The target was a phage associated protein.

Target sequence: MKPFIEYFKEQAQQPQTHGGIQGKRVTITKQADGTQWCSGATVTQITPDNQADVYNLELTNGNTTKVKLTPDQVHAVSVGKDVVAVHDGYEFFFGKDASKGQVTESYAQELANMDKMIGKALGVGKSRKSGRTEFEYSGIPGIGKPVAIDFGGEDDPYVIVTVAGKQHDISKGKTLAADIAKYIGVKPV

Starting binder sequence: MSEADRAYRAKLMSKYELYRRRLVKHVREGASAADKAIVMKLIRRLARELGIPEEELGLPEILAQ

Structure prediction before any mutation:
């Protein structure tokens, strides 16, 4: 009785077993430099490609892309579990907080070092991570507004400083902390 | 399009425009070919993510200034 019922369930399943991925959010990041291709975009359509386990995704931003997902990954995404997939040099993060991306372990350490250096120079005890490569600094002595600093990908020669919605690029280098402090109008500690 | 998607694309567009202004500044200041090439690489990377074709970037026009 059990095998027969399971057999009928398999026979009755729609060809679109991947259909549960429609409506899920995805963040897509280029592995080489950590650049986000999209962040938290909703999958509006998914169709099988010619290649086994490859799917064409259409996203709410109007862009299309391809991803390889094993049957286990398809199921996991469909039931709302966090899944990381890699295809063609891009990382696909499906999950509750699809706005989170990942960087390499070595670059994650470099980001942490830069964050600590900048926080110390600006007189801030702790930053808040506001993106995959972005940190927000509040409580800077002499500034009543938060300052966001996006360190960008590992091979980006600039950071982007945002204050009150205005952005400015500053070269990464030995004087980065002093250059940021000068731009925002504070004395480095 | 979700609010998060719009915010992400707005951030990308702002970076793209900022690096275009950086390239204009490099050309005006007579920066080296290497320095200009680095900025052009960043512009092309962002353009690819934004879906802006190479021919719409206007890079030859910027470089000819």
């Amino acid at each position: 009785m059990k095998p027969f019922i399971e057999y009928f369930k398999e026979q009755a399943q729609q060809p679109q077993t991947h259909g549960g991925i429609q409506g899920k959010r995805v963040t897509i990041t280029k592995q080489a430099d950590g650049t986000q291709w999209c962040s938290g975009a909703t999958v509006t359509q998914i169709t099988p490609d010619n290649q086994a386990d490859v799917y064409n995704l259409e996203l709410t931003n109007g862009n299309t892309t391809k991803v390889k997902l094993t049957p286990d990954q398809v199921h996991a995404v469909s039931v709302g579990k966090d899944v990381v997939a890699v295809h063609d040099g891009y990382e696909f993060f499906f999950g509750k907080d699809a706005s989170k991306g990942q960087v390499t372990e070595s670059y994650a350490q470099e980001l942490a070092n830069m964050d600590k250096m900048i926080g110390k120079a600006l007189g801030v005890g702790k930053s808040r991570k506001s993106g995959r490569t972005e940190f927000e600094y509040s409580g800077i002595p002499g500034i009543g507004k938060p300052v966001a600093i996006d360190f960008g990908g590992e091979d980006d020669p600039y950071v982007i400083v945002t204050v009150a919605g205005k952005q400015h690029d500053i070269s990464k280098g030995k004087t980065l902390a002093a250059d940021i402090a000068k731009y925002i109008g504070v004395k480095p500690v | 399009m979700s609010e998060a998607d719009r915010a992400y694309r707005a951030k990308l567009m702002s970076k793209y425009e900022l690096y275009r202004r950086r390239l204009v500044k490099h050309v005006r200041e007579g920066a080296s070919a290497a320095d200009k090439a680095i900025v052009m690489k960043l512009i092309r990377r962002l353009a690819r993510e934004l879906g802006i074709p190479e021919e719409e970037l206007g890079l030859p026009e910027i470089l000819a200034q």

All structures were computed, and every change in binding reflects a model's assessment of the predicted interface rather than a measurement.

Predicted affinity following Ile38→Met, in the binder's second helix, was essentially unchanged. Neither the starting design nor the variant could be placed reliably on the target, so there were no contacts to compare. The starting design remained the baseline.

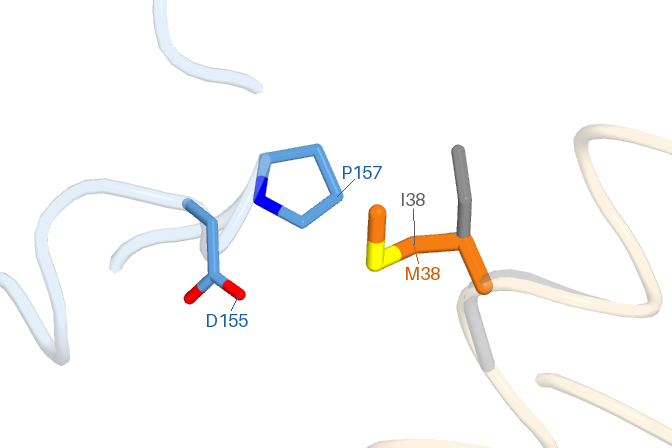
Ile38→Met near target Asp155 and Pro157, with the old side chain in gray (overlaid on the new pose), the new one in orange and target residues in blue. Throughout, dashed lines are the polar contacts of just the one model drawn; the text counts only contacts that most of the models share.

Arg48→Glu, also in the second helix, roughly tied with the baseline in predicted binding. Arg48 had no dependable placement, and Glu48 made no consistent contact with the target, which may explain why reversing the charge mattered so little. The substitution was not kept.

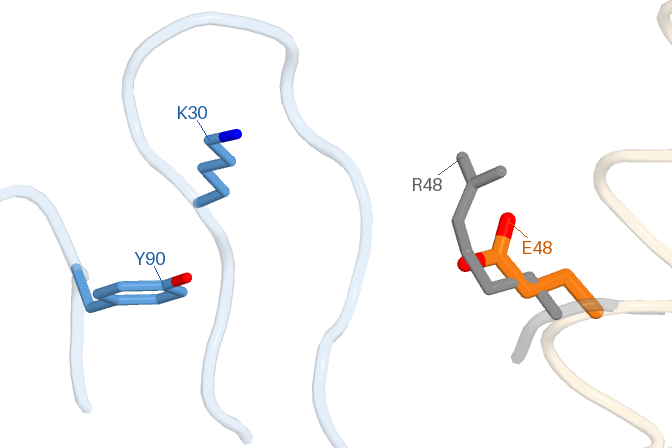
Arg48→Glu with target Lys30 and Tyr90.

Leu42→Ile, in the same helix, amounted to a predicted loss for binding and was discarded. Isoleucine branches closer to the backbone and suits a helix less well than leucine, but with both poses uncertain, no contact could account for the result.

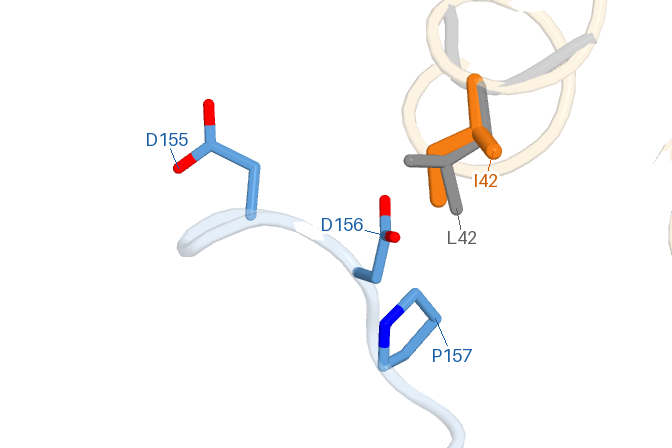
Leu42→Ile with target Asp155, Asp156 and Pro157.

The Glu49→Ile mutant was predicted to bind far more tightly than the baseline. With glutamate at this second-helix position the binder had no settled pose, whereas Ile49 rested against Val84 on a target strand. Removing a negative charge and offering the valine a nonpolar partner may both have helped. This design became the baseline.

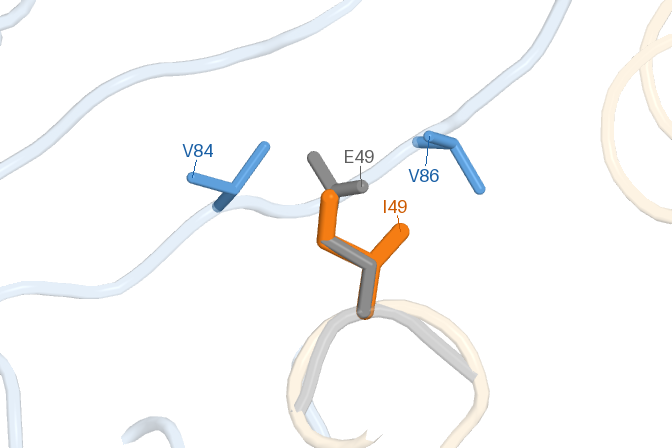
Glu49→Ile with target Val84 and Val86.

Modelled affinity following Ser14→Phe, in the first helix, was much lower. Ser14 had only grazed target Gln167, while the ring lay against Ile160, Gln167 and His168, and binder Lys15 gained a salt bridge to Asp156. However, binder Asp5 lost its hydrogen bond to target Gln31, and binder Tyr19 lost contact with Ile160. The bulky ring may have shifted the helix, and it was not retained.

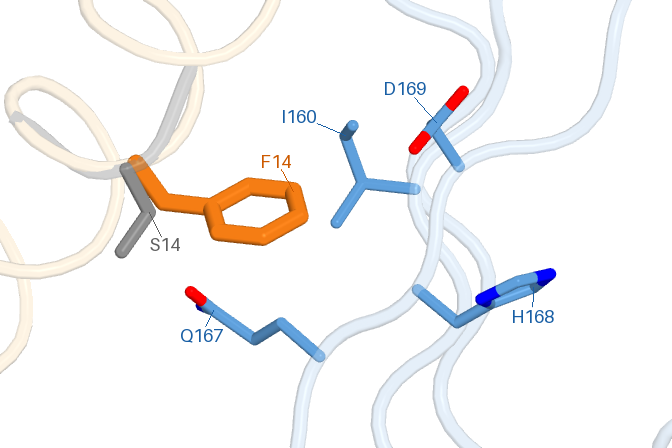
Ser14→Phe with target Ile160, Gln167, His168 and Asp169.

Set against Tyr8→Ser, the baseline held a large predicted advantage. In the first helix, Tyr8 had nestled against target Gln31, Val86 and Glu91 and hydrogen-bonded to Glu91. The variant could not be positioned reliably, probably because serine keeps a hydroxyl but lacks the ring's surface and reach.

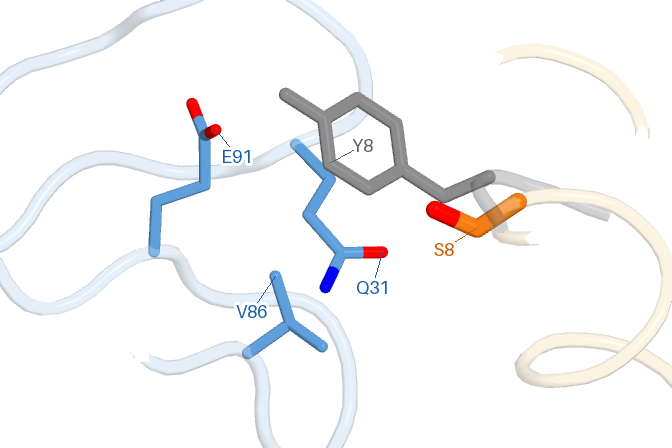
Tyr8→Ser with target Gln31, Val86 and Glu91.

Tyr19→Lys represented a large predicted gain for binding. This first-helix residue exchanged contact with target Ile160 for a salt bridge to Asp156, in a loop that also carries Asp155. A flexible, positive side chain apparently suited this acidic patch better than an aromatic ring. The new baseline carried Lys19 and Ile49.

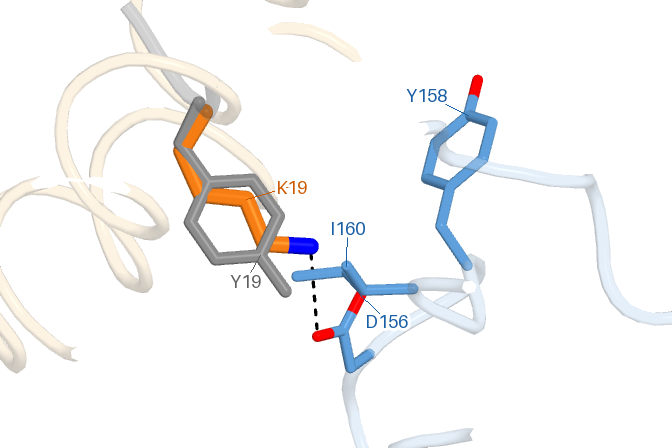
Tyr19→Lys with target Asp156, Tyr158 and Ile160.

The Arg9→Ile mutant was expected to bind much more weakly than the baseline and was dropped. Arg9, in the first helix, had leaned on target Val86, whereas the variant had no dependable pose. Although valine is nonpolar, the shorter, branched isoleucine may have been unable to reproduce the fit of arginine's long chain.

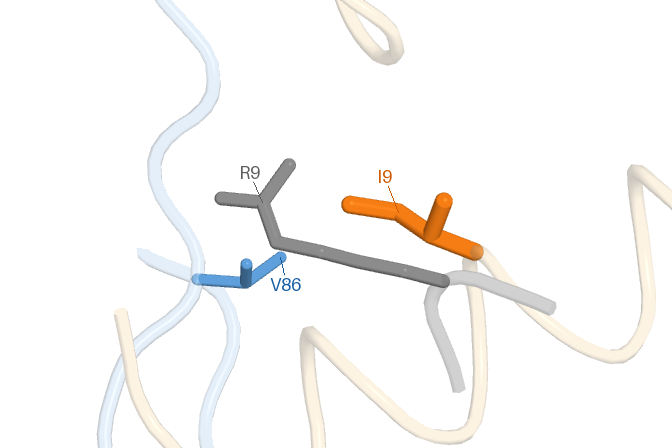
Arg9→Ile with target Val86.

Computed affinity following Tyr8→Lys fell sharply, and the tyrosine stayed. Its contacts with target Gln31, Val86 and Glu91 again gave way to an uncertain pose, even though lysine could in principle pair with Glu91. Together with the serine result, this suggested that the site needed the broad ring and not merely a polar tip.

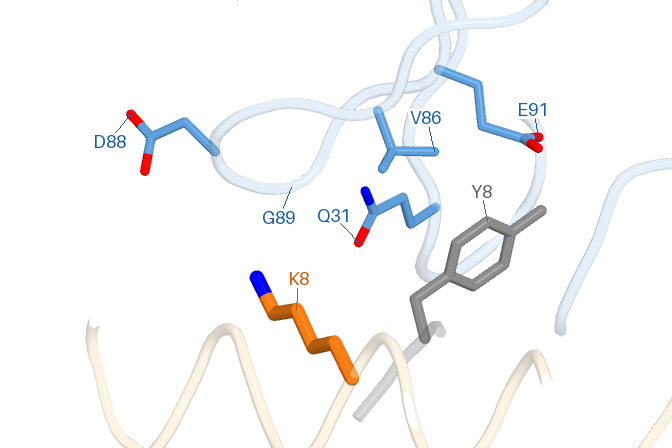
Tyr8→Lys with target Gln31, Val86 and Glu91.

Between Leu18→His and the baseline, predicted binding strongly favored the baseline. Leu18, in the first helix, had sat against target Ile160. Histidine kept that contact, reached Gln167 and His168, and hydrogen-bonded to Asp169, while binder Lys11 gained a hydrogen bond to the target's Ser130 backbone. These additions did not explain the loss, though burying a polar ring against Ile160 may have been costly.

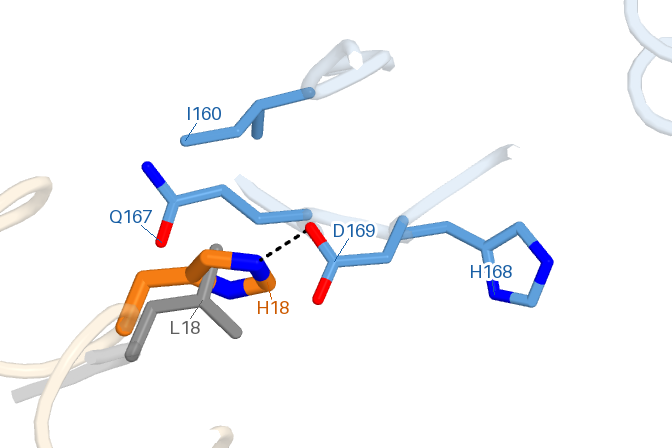
Leu18→His with target Ile160, Gln167, His168 and Asp169.

Asp5→Glu was a large predicted setback and was rejected. Near the start of the first helix, Asp5 had touched target His87 and hydrogen-bonded to Gln31 and to the loop backbone at Asp88 and Gly89. With glutamate, the pose became unreliable. The charge was the same, so the extra methylene probably put the carboxylate out of register with these partners.

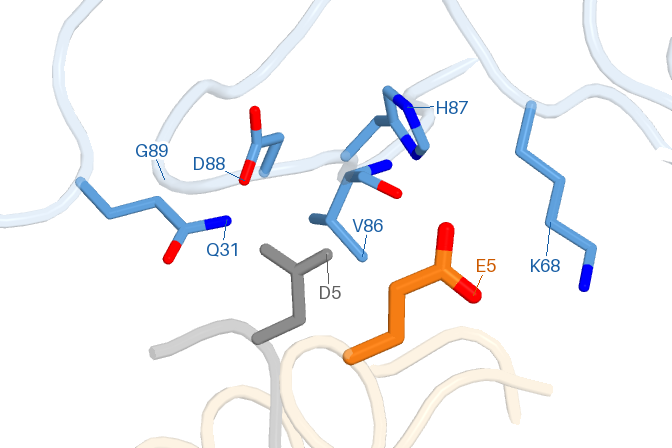
Asp5→Glu with target Gln31, His87, Asp88 and Gly89.

The Ile49→Lys mutant was predicted to bind more tightly than the baseline. Lysine preserved the contact with target Val84 and added a salt bridge to Glu91, despite lying near the positive Arg132. Binder Lys11 also gained a hydrogen bond to the target's Ser130 backbone, and binder Lys15 came against Asp150. Lysine seemed to supply both a nonpolar stem and a complementary charge, whereas the original glutamate may have been repelled by Glu91. The baseline now carried Lys19 and Lys49.

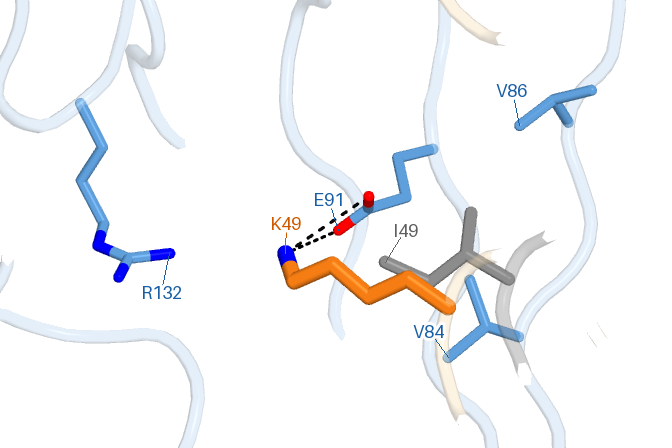
Ile49→Lys with target Val84, Val86, Glu91 and Arg132.

Predicted affinity following Arg45→Tyr was far lower, leaving the baseline in place. From the second helix, Arg45 had formed a salt bridge with target Asp155. The variant had no well-defined pose, plausibly because a neutral ring could not replace this charge pair at the acidic loop.

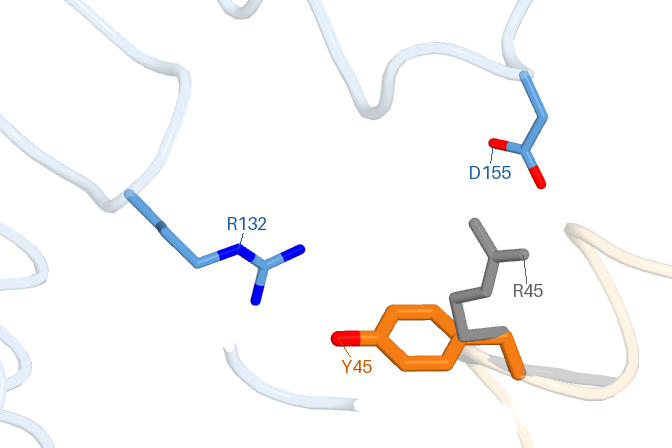
Arg45→Tyr with target Arg132 and Asp155.

Compared with Arg22→Leu, the baseline was well ahead in modelled binding. Arg22, in the first helix, had lain along target Tyr158 and formed a salt bridge with Asp169. Leucine offered nonpolar surface without the reach or charge, which may be why the variant could not be placed with confidence.

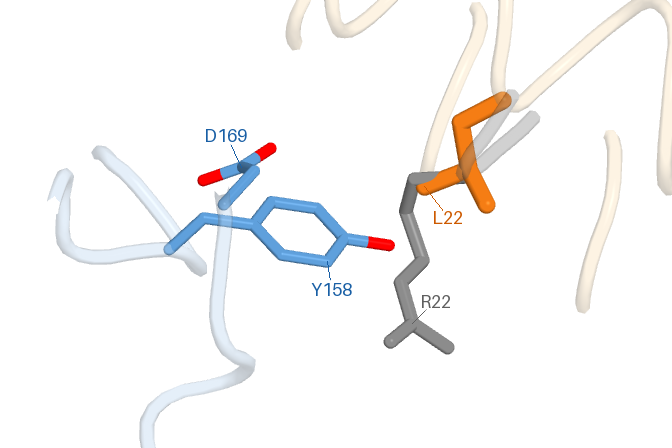
Arg22→Leu with target Tyr158 and Asp169.

Lys11→Arg, in the first helix, counted as a predicted loss and was not adopted. Lys11 had hydrogen-bonded to the target's Ser130 backbone and paired with Glu134. Arginine did neither and only brushed Gln31 and Gln167, while binder Arg9 lost contact with Val86. Positive charge alone was apparently insufficient, perhaps because the broader guanidinium group fitted poorly.

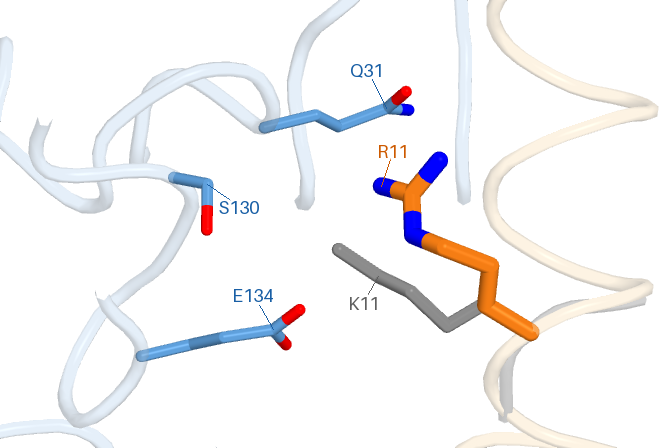
Lys11→Arg with target Gln31, Ser130 and Glu134.

The Leu42→Ser mutant was expected to bind far less tightly than the baseline and was set aside. Leu42 had rested against target Asp156, and with serine the pose was no longer dependable. Since isoleucine had also fared worse in the starting design, leucine's shape or helix preference probably mattered along with its nonpolar bulk.

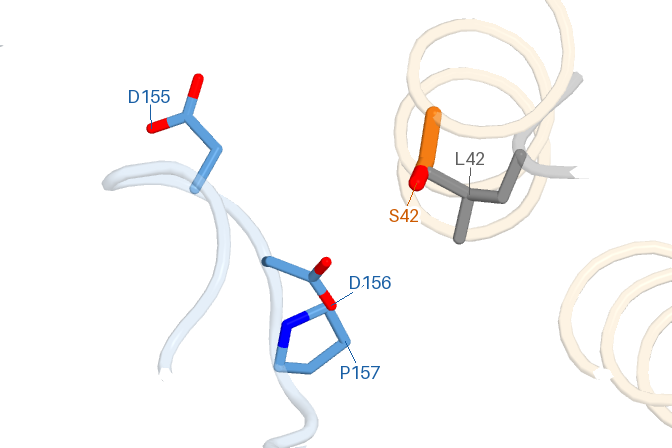
Leu42→Ser with target Asp155, Asp156 and Pro157.

Computed affinity following Lys11→Ala was lower, so the lysine was retained. Alanine gave up the bonds to target Ser130 and Glu134 and made only marginal contact with Gln167. Binder Asp5 no longer sat near the like-charged target Asp88, but any relief did not compensate. Both substitutions at position 11 thus pointed to a specific fit for lysine's amino group.

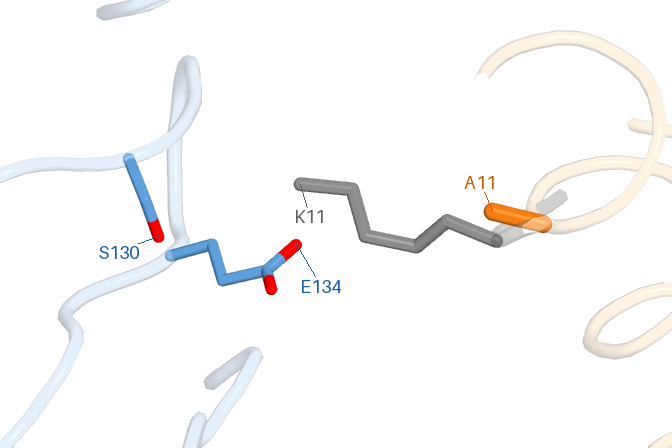
Lys11→Ala with target Ser130 and Glu134.

The best design overall differed from the start by Tyr19→Lys and Glu49→Lys, the latter reached by way of isoleucine. It was predicted to bind far better than the starting design and had a confidently modelled interface.

Final binder sequence: MSEADRAYRAKLMSKYELKRRRLVKHVREGASAADKAIVMKLIRRLARKLGIPEEELGLPEILAQ

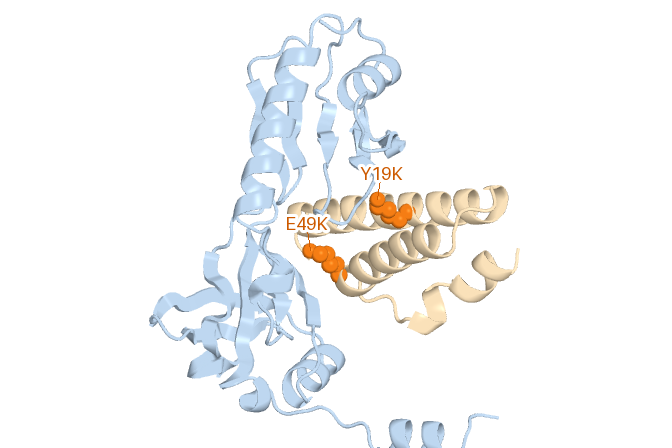
The final complex, with the target in pale blue, the binder in pale orange and the substituted side chains Lys19 and Lys49 as orange spheres.

Overall, the predictions favored a binder that met the target's acidic residues with long, positive side chains. The first helix placed Lys11 at target Glu134 and Ser130, Lys19 at Asp156, and Arg22 at Asp169 and Tyr158. The second placed Arg45 at Asp155 and Lys49 at Glu91 and Val84. Binder Lys15, paired with Glu134 and Asp150, and Lys41, paired with Asp155, followed the same pattern but were never varied.

Other positions appeared to depend on shape. The predictions favored a short aspartate at binder position 5 for the target's Asp88–Gly89 backbone, tyrosine at 8 and arginine at 9 over Val86, and leucines at 18 and 42 against Ile160 and Asp156, respectively. They disfavored a bulky ring at 14, a polar ring at 18, an acid at 49, and loss of the positive charge at 11, 22 or 45. Even the conservative exchanges at 5, 11 and 42 lowered predicted binding, and extra contacts were no guarantee of improvement.